The binder covers a surface made of a proline-rich loop, the strands beside it and a short helix near the end of the target chain. This patch is largely nonpolar, with a glutamate and two arginines supplying charge. It belongs to a bacterial (S)-ureidoglycine aminohydrolase cupin domain-containing protein.

Target sequence: MPNDNAARVLHVSVVDAPLEPAPIPAQDIVSGAPEAFVTLLWRNEEGTLFNGVWHCTPGTFYLDHPDETVAFIEGRATVTPEGGEPVELTAGDAGFFPNGTRVLWEVHETVRKAFHNHDPNGRLLAGG

The starting binder is a nanobody of 112 residues: EVQLVESGGGLVQAGGSLRLSCVASGIDISNDLLAWYRQPPGNERDWVATINDSGTAYADSVKGRFTVSRDNAKNTLYLQMNSLEPEDTATYYCWDLFYQIWGQGTLVTVSS

Backbone model:
């Protein structure tokens, strides 16, 4: 029975997917009361690759990023990597965060994004 | 096979306490986003509490009364429920985000 194990396409609505609360560490919140939410579409068995949808209300906080490719569907944020220049991301933008980057996030308008992460050290909670 | 199994539900009078457990099999849950949900009779499933590596979050209706925790050595998620009210009556489910699986649920009934 060749090809009985053929992969199937997984999918999720980035705009409408139901999401789960994903607490941001209180010590990393700089200002406001940002609330983050996440779901995963897929992950590999090892937990080193994973992707899904992330949503976050306005506020300012730090996140430590694995390699992350991202597309913004909604919202506006300024992201400033430690030692680097601020970048404004808004709906229609794509971005890439290098692994090991501590990033200051300033969410100005509620963000919804699709992401694909690679963490060579194993699974991390997306957006969490 | 990955499995989550809830236990600890039962009948309790208002003002009482219960501790729910959710034991995971087939995976190590110590780095996962884990949540408790509850489904009151005839209603939709409502979020109760979340724990991840960064901390905890609670629904407003349970803040100060419920505490979520985990014991990594026992691969178990807990929900300590104090000062229970009749409105807390529901089937309680645990959820693991990384594996996107639910437990089978444990019924909590709070009598007035």
């Amino acid at each position: 029975m060749p090809n009985d194990n053929a992969a199937r396409v997984l999918h999720v609505s980035v705009v409408d997917a139901p999401l789960e609360p994903a607490p941001i560490p209180a010590q990393d919140i700089v200002s406001g009361a940002p609330e983050a939410f996440v779901t995963l579409l897929w992950r590999n068995e090892e937990g080193t690759l994973f992707n899904g949808v992330w949503h976050c209300t306005p506020g300012t906080f730090y996140l430590d990023h694995p390699d992350e490719t991202v597309a913004f569907i909604e919202g506006r944020a300024t992201v400033t990597p430690e030692g680097g220049e601020p970048v404004e991301l808004t709906a229609g933008d794509a971005g890439f965060f290098p692994n090991g980057t501590r990033v200051l996030w300033e969410v100005h308008e509620t963000v919804r994004k699709a992401f694909h992460n690679h963490d060579p050290n194993g699974r991390l909670l997306a957006g969490g | 096979e990955v499995q989550l199994v809830e236990s600890g539900g039962g009948l309790v009078q208002a003002g009482g306490s219960l501790r729910l457990s959710c034991v995971a099999s087939g995976i190590d849950i110590s780095n996962d986003l884990l949540a408790w949900y509850r489904q009151p009779p005839g209603n939709e499933r409502d979020w109760v509490a979340t724990i991840n590596d960064s901390g905890t979050a609670y629904a407003d209706s349970v803040k100060g009364r419920f505490t979520v925790s985990r014991d990594n050595a026992k691969n178990t998620l807990y929900l300590q429920m104090n000062s229970l009210e009749p409105e807390d009556t529901a089937t309680y489910y645990c959820w693991d985000l990384f594996y996107q699986i639910w437990g089978q649920g444990t019924l909590v009934t709070v009598s007035s």

Residues are numbered sequentially along each chain, not by an antibody scheme. All structures and effects on binding described here are computed, and none is measured. Each trial makes one change to the working design, the best binder so far, and is compared with it.

At the start, the binder's CDR2 lies along the target loop at Pro23 and Pro25, while CDR3 meets the strands at Leu40 and Arg43. In CDR1, Asp32 forms a salt bridge with Arg123 of the target helix.

The first trial, Ser54Gly in CDR2, ranks higher than the start. Serine rests against target Pro25, whereas glycine only grazes Pro23, Ile24 and Pro25. Elsewhere, binder Phe98 gains contact with target Phe50, while binder Asn31 loses a backbone hydrogen bond to target Arg123 and binder Ala57 leaves Pro23. These contacts do not clearly explain the gain, though glycine may let the loop adopt an easier backbone conformation. The change is carried forward.

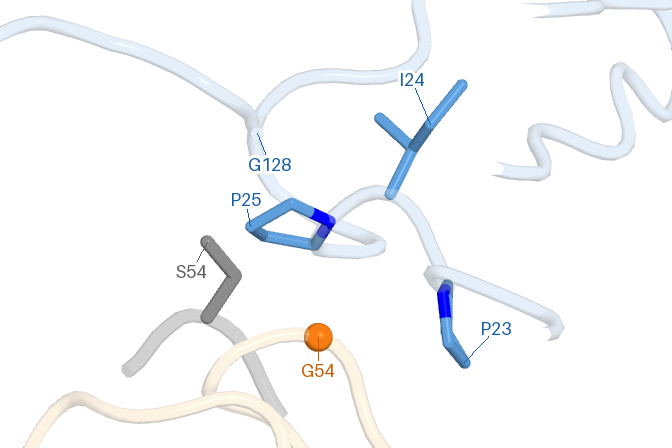
Ser54Gly beside target Pro23, Ile24 and Pro25, with the old side chain in gray, the new residue in orange and the target's residues in blue. Dashes in these pictures mark polar contacts in a single prediction; the text counts only contacts that most of the models share.

Phe98Leu, in CDR3, is predicted to bind far more weakly. The phenylalanine ring sits among target Leu40, Arg43, Gly47, Phe50 and Arg123. Leucine keeps the backbone hydrogen bond to Arg43 but lies against only that residue and Leu124. The binder shifts and its Asp32 loses the salt bridge, suggesting that the broad ring helps set the whole binding orientation.

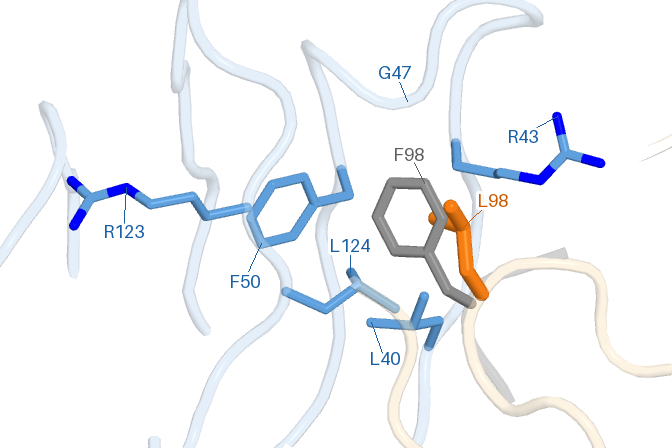
Phe98Leu among target Leu40, Arg43, Phe50, Arg123 and Leu124.

With Asn52Asp in CDR2, the design is far less likely to bind, by the model. Asparagine touches target Pro23 and hydrogen bonds to its backbone, while the aspartate variant cannot be placed reliably. A proline backbone offers only an acceptor, so replacing the donor amide with a carboxylate probably removes the bond and leaves a charge against a nonpolar ring.

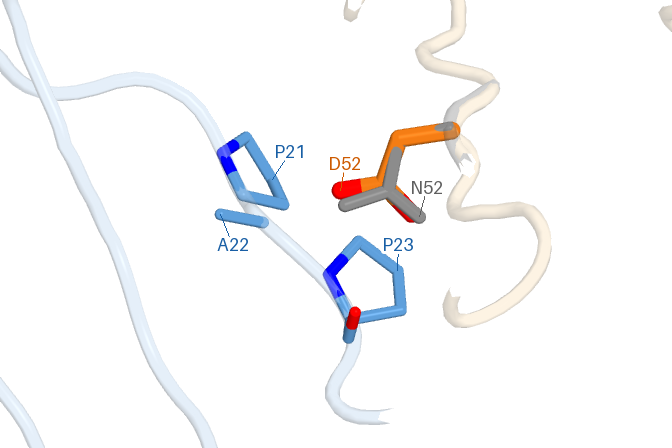
Asn52Asp, laid onto the earlier design's pose, near target Pro21, Ala22 and Pro23.

Gly55Phe, further along CDR2, ranks far lower. Glycine makes only glancing contact with target Pro23, and with phenylalanine no dependable arrangement of the complex emerges. There may be too little room for a ring so close to the target loop.

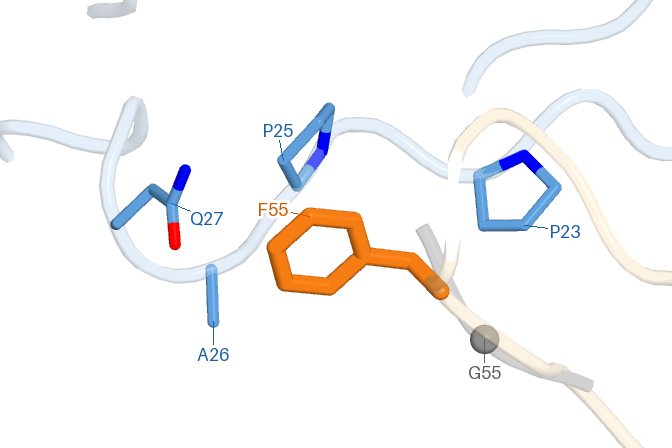
Gly55Phe near target Pro23, Pro25, Ala26 and Gln27.

Gly54Trp is predicted to destabilize the complex greatly. Where glycine skims the target loop, tryptophan presses against target Pro25 and Ala126. More contact is therefore not necessarily better, and the cost may lie in losing glycine's backbone freedom.

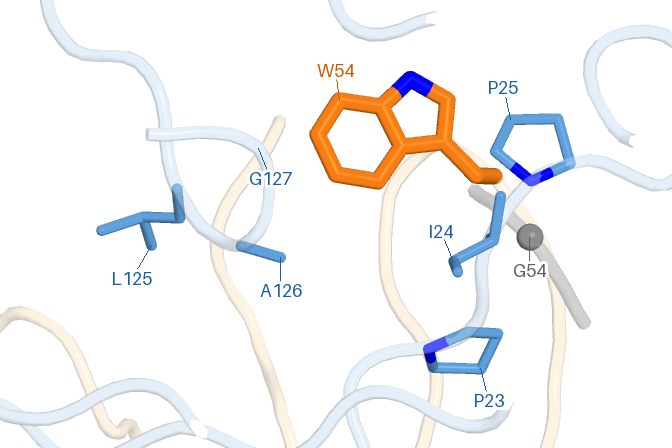
Gly54Trp with target Pro23 to Pro25 and Leu125 to Gly127.

In CDR1, Leu33Phe ranks lower. Leucine touches target Glu20 and Ala22, but phenylalanine retains only Ala22. Binder Asn52 also loses its hydrogen bond and packing with target Pro23, although binder Phe98 gains target Leu124. The larger ring seems to disturb the seating of the neighboring CDR2.

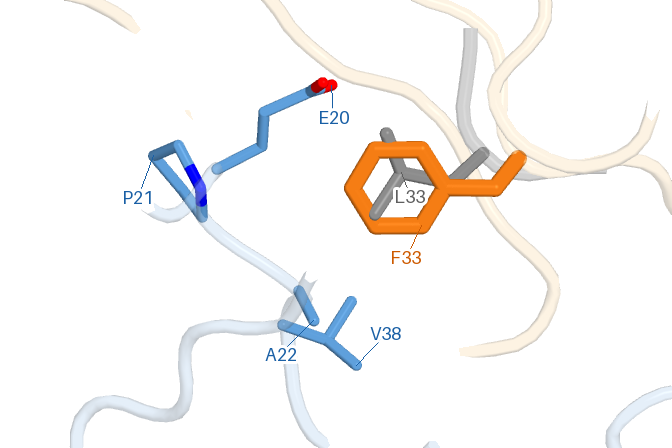
Leu33Phe beside target Glu20, Pro21, Ala22 and Val38.

Gly54Thr makes binding far less likely, by the model. Glycine's light touch on the target loop gives way to a complex with no trustworthy placement. Serine, tryptophan and threonine all trail glycine, which points to a need for flexibility or minimal bulk here.

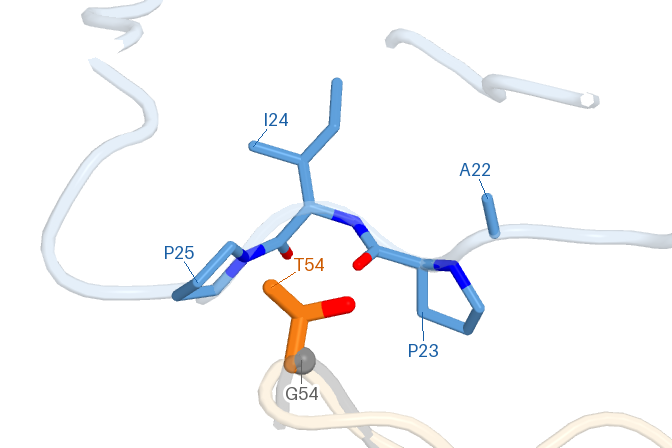
Gly54Thr, laid onto the earlier design's pose, along target Ala22 to Pro25.

The charge reversal Asp32Arg in CDR1 is predicted to bind much more weakly. The salt bridge to target Arg123 disappears, and the new arginine merely brushes target Leu124 and Leu125. The binder moves, breaking the hydrogen bonds from its Trp95 to target Glu20 and from its Gln100 to the backbone of target Leu40. Repulsion between the two arginines is a plausible cause.

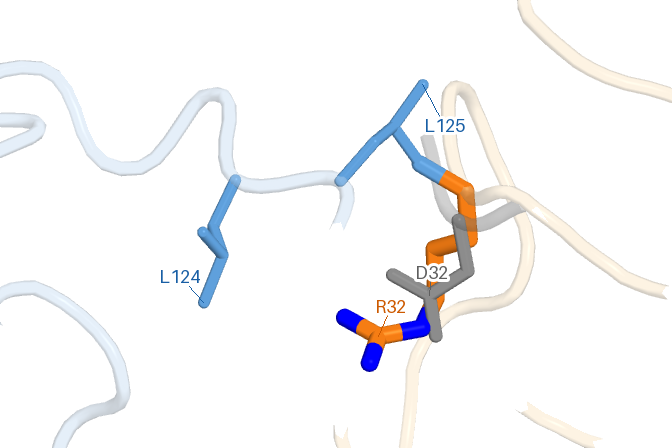
Asp32Arg near target Leu124 and Leu125, with the old binder laid onto the new pose.

Leu33Met is predicted to destabilize the complex. Like phenylalanine, methionine keeps target Ala22 and gives up Glu20. At target Pro23, packing by binder Asn52 is exchanged for packing by binder Ala57. Nonpolar character alone appears insufficient, and leucine's branched shape may fit better.

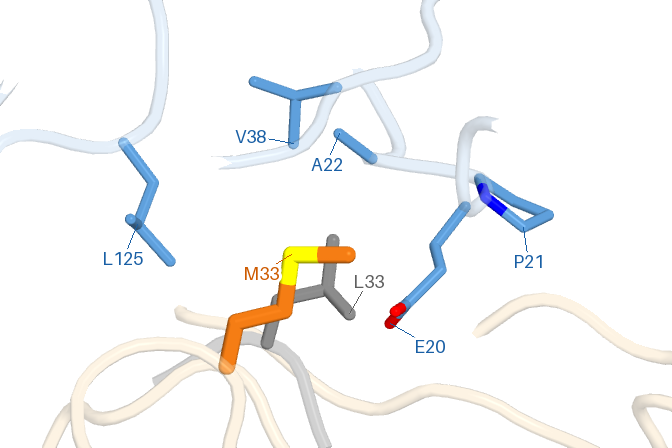
Leu33Met with target Glu20, Ala22, Val38 and Leu125.

Leu33Thr ranks far lower. Leucine's contacts with target Glu20 and Ala22 have no clear replacement, since the variant's position on the target is uncertain. Threonine is shorter and more polar, and probably cannot fill the same space.

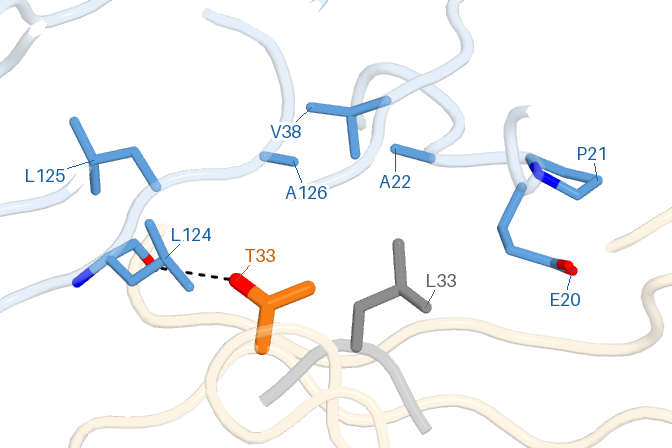
Leu33Thr near target Glu20 to Ala22, Val38 and Leu124 to Ala126.

Phe98Gly is predicted to bind more weakly. In place of the ring's extensive packing, glycine makes faint contact with target Leu40, Arg43 and Leu124. The binder shifts, its Asp32 loses the salt bridge and its Leu97 picks up target Val38. The vacated space likely accounts for the loss, but the contacts do not explain why glycine costs less than leucine.

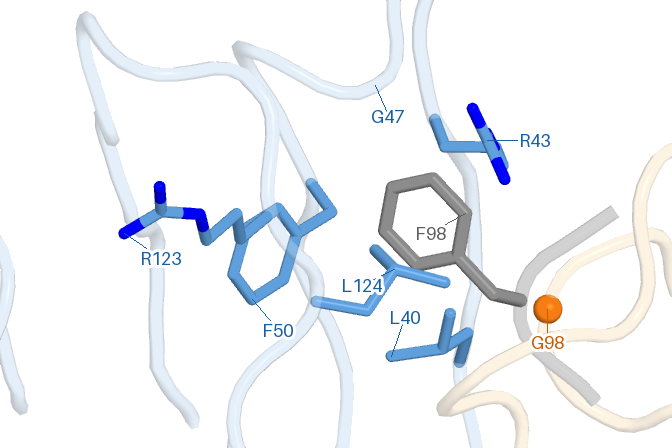
Phe98Gly among target Leu40, Arg43, Phe50 and Leu124.

The Phe98Ile variant is less likely to bind, by the model. Isoleucine preserves the backbone hydrogen bond and packing with target Arg43 and reaches Leu125, but misses the ring's other partners. Binder Asn31 gains contact with target Arg123, while binder Asn52 loses packing with target Pro23. Neither aliphatic replacement seems able to cover this site as a flat aromatic ring does.

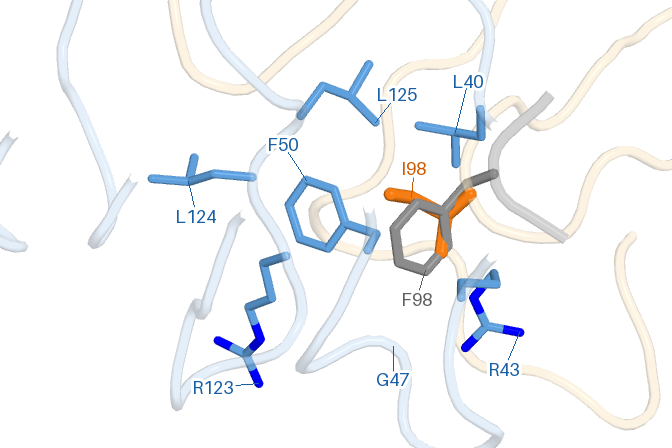
Phe98Ile with target Leu40, Arg43, Phe50 and Arg123 to Leu125.

Asn52Phe is predicted to bind more tightly. It gives up the hydrogen bond to the backbone of target Pro23, and the ring instead spans Ala22 and Pro23 in the target loop and Leu125 and Ala126 near the chain's end. Binder Thr50 and Ala57 settle onto Pro23, and binder Leu97 meets target Glu20, which loses its hydrogen bond to binder Tyr37. Burying nonpolar surface apparently outweighs the lost bonds, a compensation that aspartate cannot offer. The working design becomes Asn52Phe + Ser54Gly.

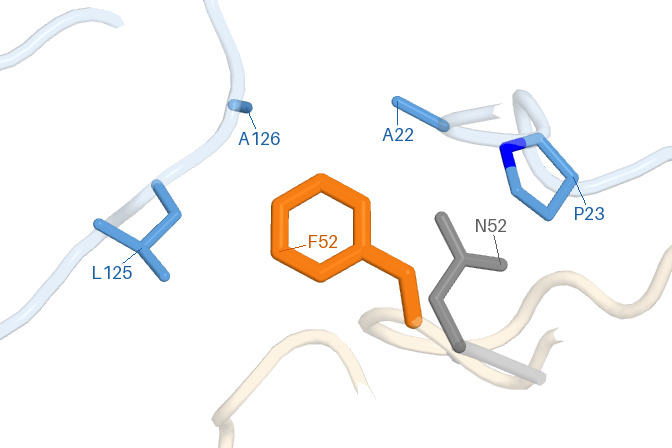
Asn52Phe with target Ala22, Pro23, Leu125 and Ala126.

Ala57Phe, also in CDR2, ranks far lower. Alanine's methyl group lies against target Pro23, whereas the phenylalanine variant finds no convincing bound position. A gap that a methyl already fills is probably too narrow for a ring.

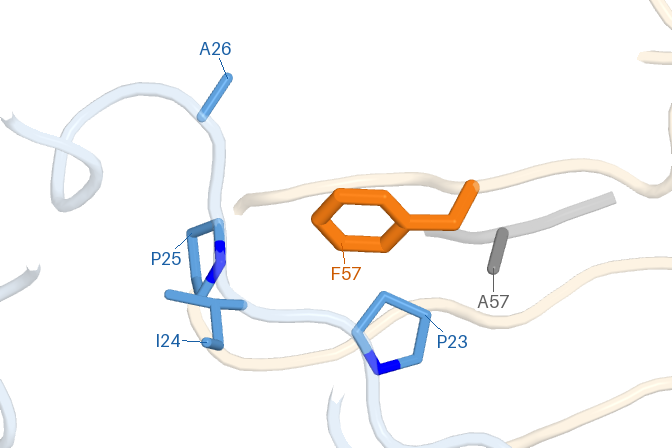
Ala57Phe beside target Pro23 to Ala26.

Gly55Ala is predicted to stabilize the complex. Glycine scarcely reaches target Pro23 and Pro25, and alanine sits against both. Taken with the phenylalanine trial at this position, this suggests a shallow nonpolar space suited to a methyl group. The change is kept, making the working design Asn52Phe + Ser54Gly + Gly55Ala.

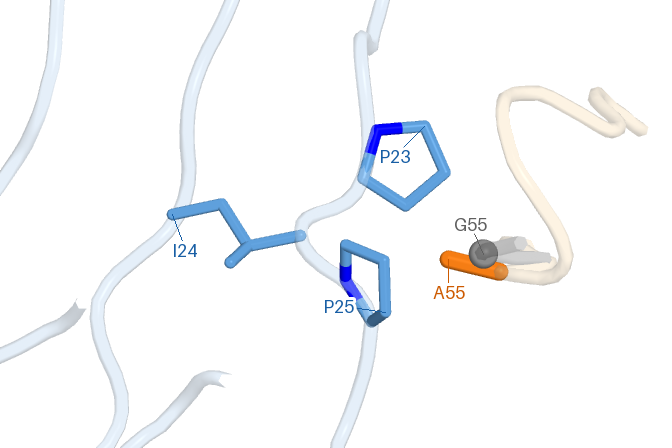
Gly55Ala beside target Pro23, Ile24 and Pro25.

In CDR3, Leu97Tyr is predicted to bind far more weakly. Leucine touches target Glu20 and Leu40, while tyrosine lies along target Val38, Thr39 and Leu40. That last residue loses both its contact with binder Phe98 and its backbone hydrogen bond with binder Gln100, and binder Phe52 parts from target Ala22. The bulkier side chain may wedge other binder residues away from the surface.

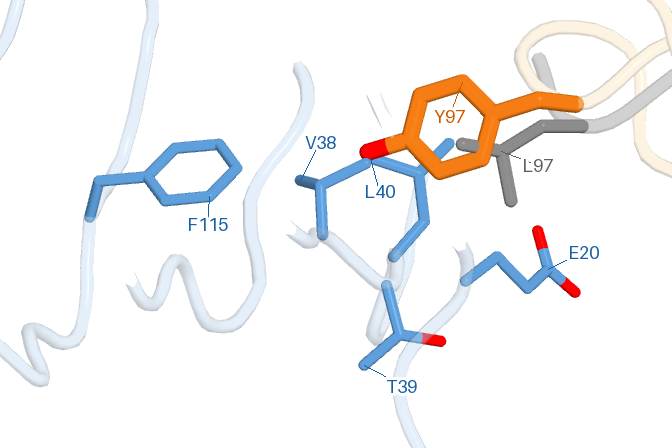
Leu97Tyr among target Glu20, Val38, Thr39, Leu40 and Phe115.

Leu97Gln ranks lower. Glutamine holds on to target Glu20 but not Leu40, which again loses its interactions with binder Phe98 and Gln100. Because both replacements share these losses, leucine probably helps seat CDR3 on the strand through its compact, nonpolar shape.

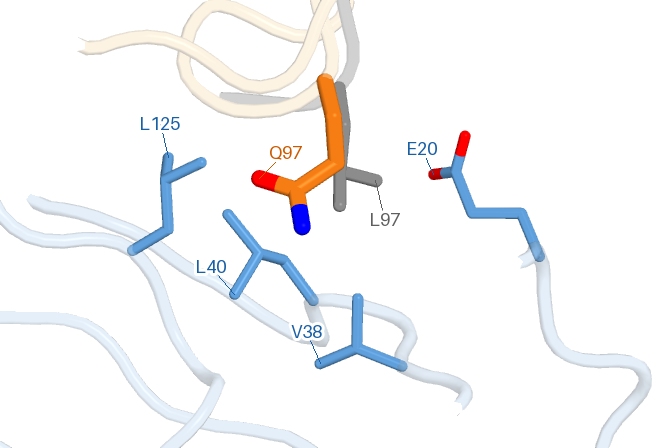
Leu97Gln with target Glu20, Val38, Leu40 and Leu125.

The best design overall is Asn52Phe + Ser54Gly + Gly55Ala, which ranks far higher than the start and has a confidently predicted interface.

Its sequence is: EVQLVESGGGLVQAGGSLRLSCVASGIDISNDLLAWYRQPPGNERDWVATIFDGATAYADSVKGRFTVSRDNAKNTLYLQMNSLEPEDTATYYCWDLFYQIWGQGTLVTVSS

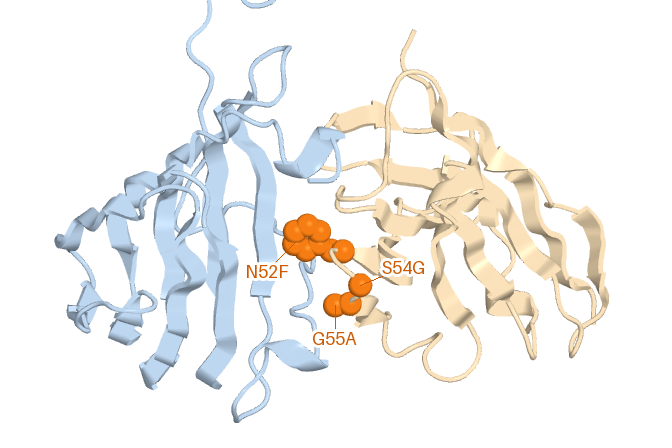
The whole final complex, with the target in pale blue, the binder in pale orange and the side chains that differ from the start as orange spheres.

Against this target, the predictions favor a close, nonpolar fit to the proline-rich loop. In the final binder, aromatic Phe52 covers target Ala22 and Pro23, although its contacts with Leu125 and Ala126 no longer appear. The small binder residues Ala55 and Ala57 lie against Pro23, with Ala55 also reaching Pro25, and position 54 does best with no side chain. Binder Leu33, on target Ala22, is preferred over aromatic, unbranched and shorter polar alternatives.

On the strands, the predictions favor an aromatic ring at binder position 98, set among target Leu40, Arg43 and Phe50, and leucine at 97 beside it. Aspartate at binder position 32 is preferred to arginine, though its salt bridge is not among the final contacts. Binder Trp47, Trp95, Tyr99 and Gln100 also engage the target, and binder Asp53 lies near the like charge of target Asp28, but none of these is tested. The changes to avoid are those that put bulk at 54, 55, 57 or 97, negative charge at 52 or positive charge at 32, and those that replace the leucines at 33 and 97 or remove the ring at 98.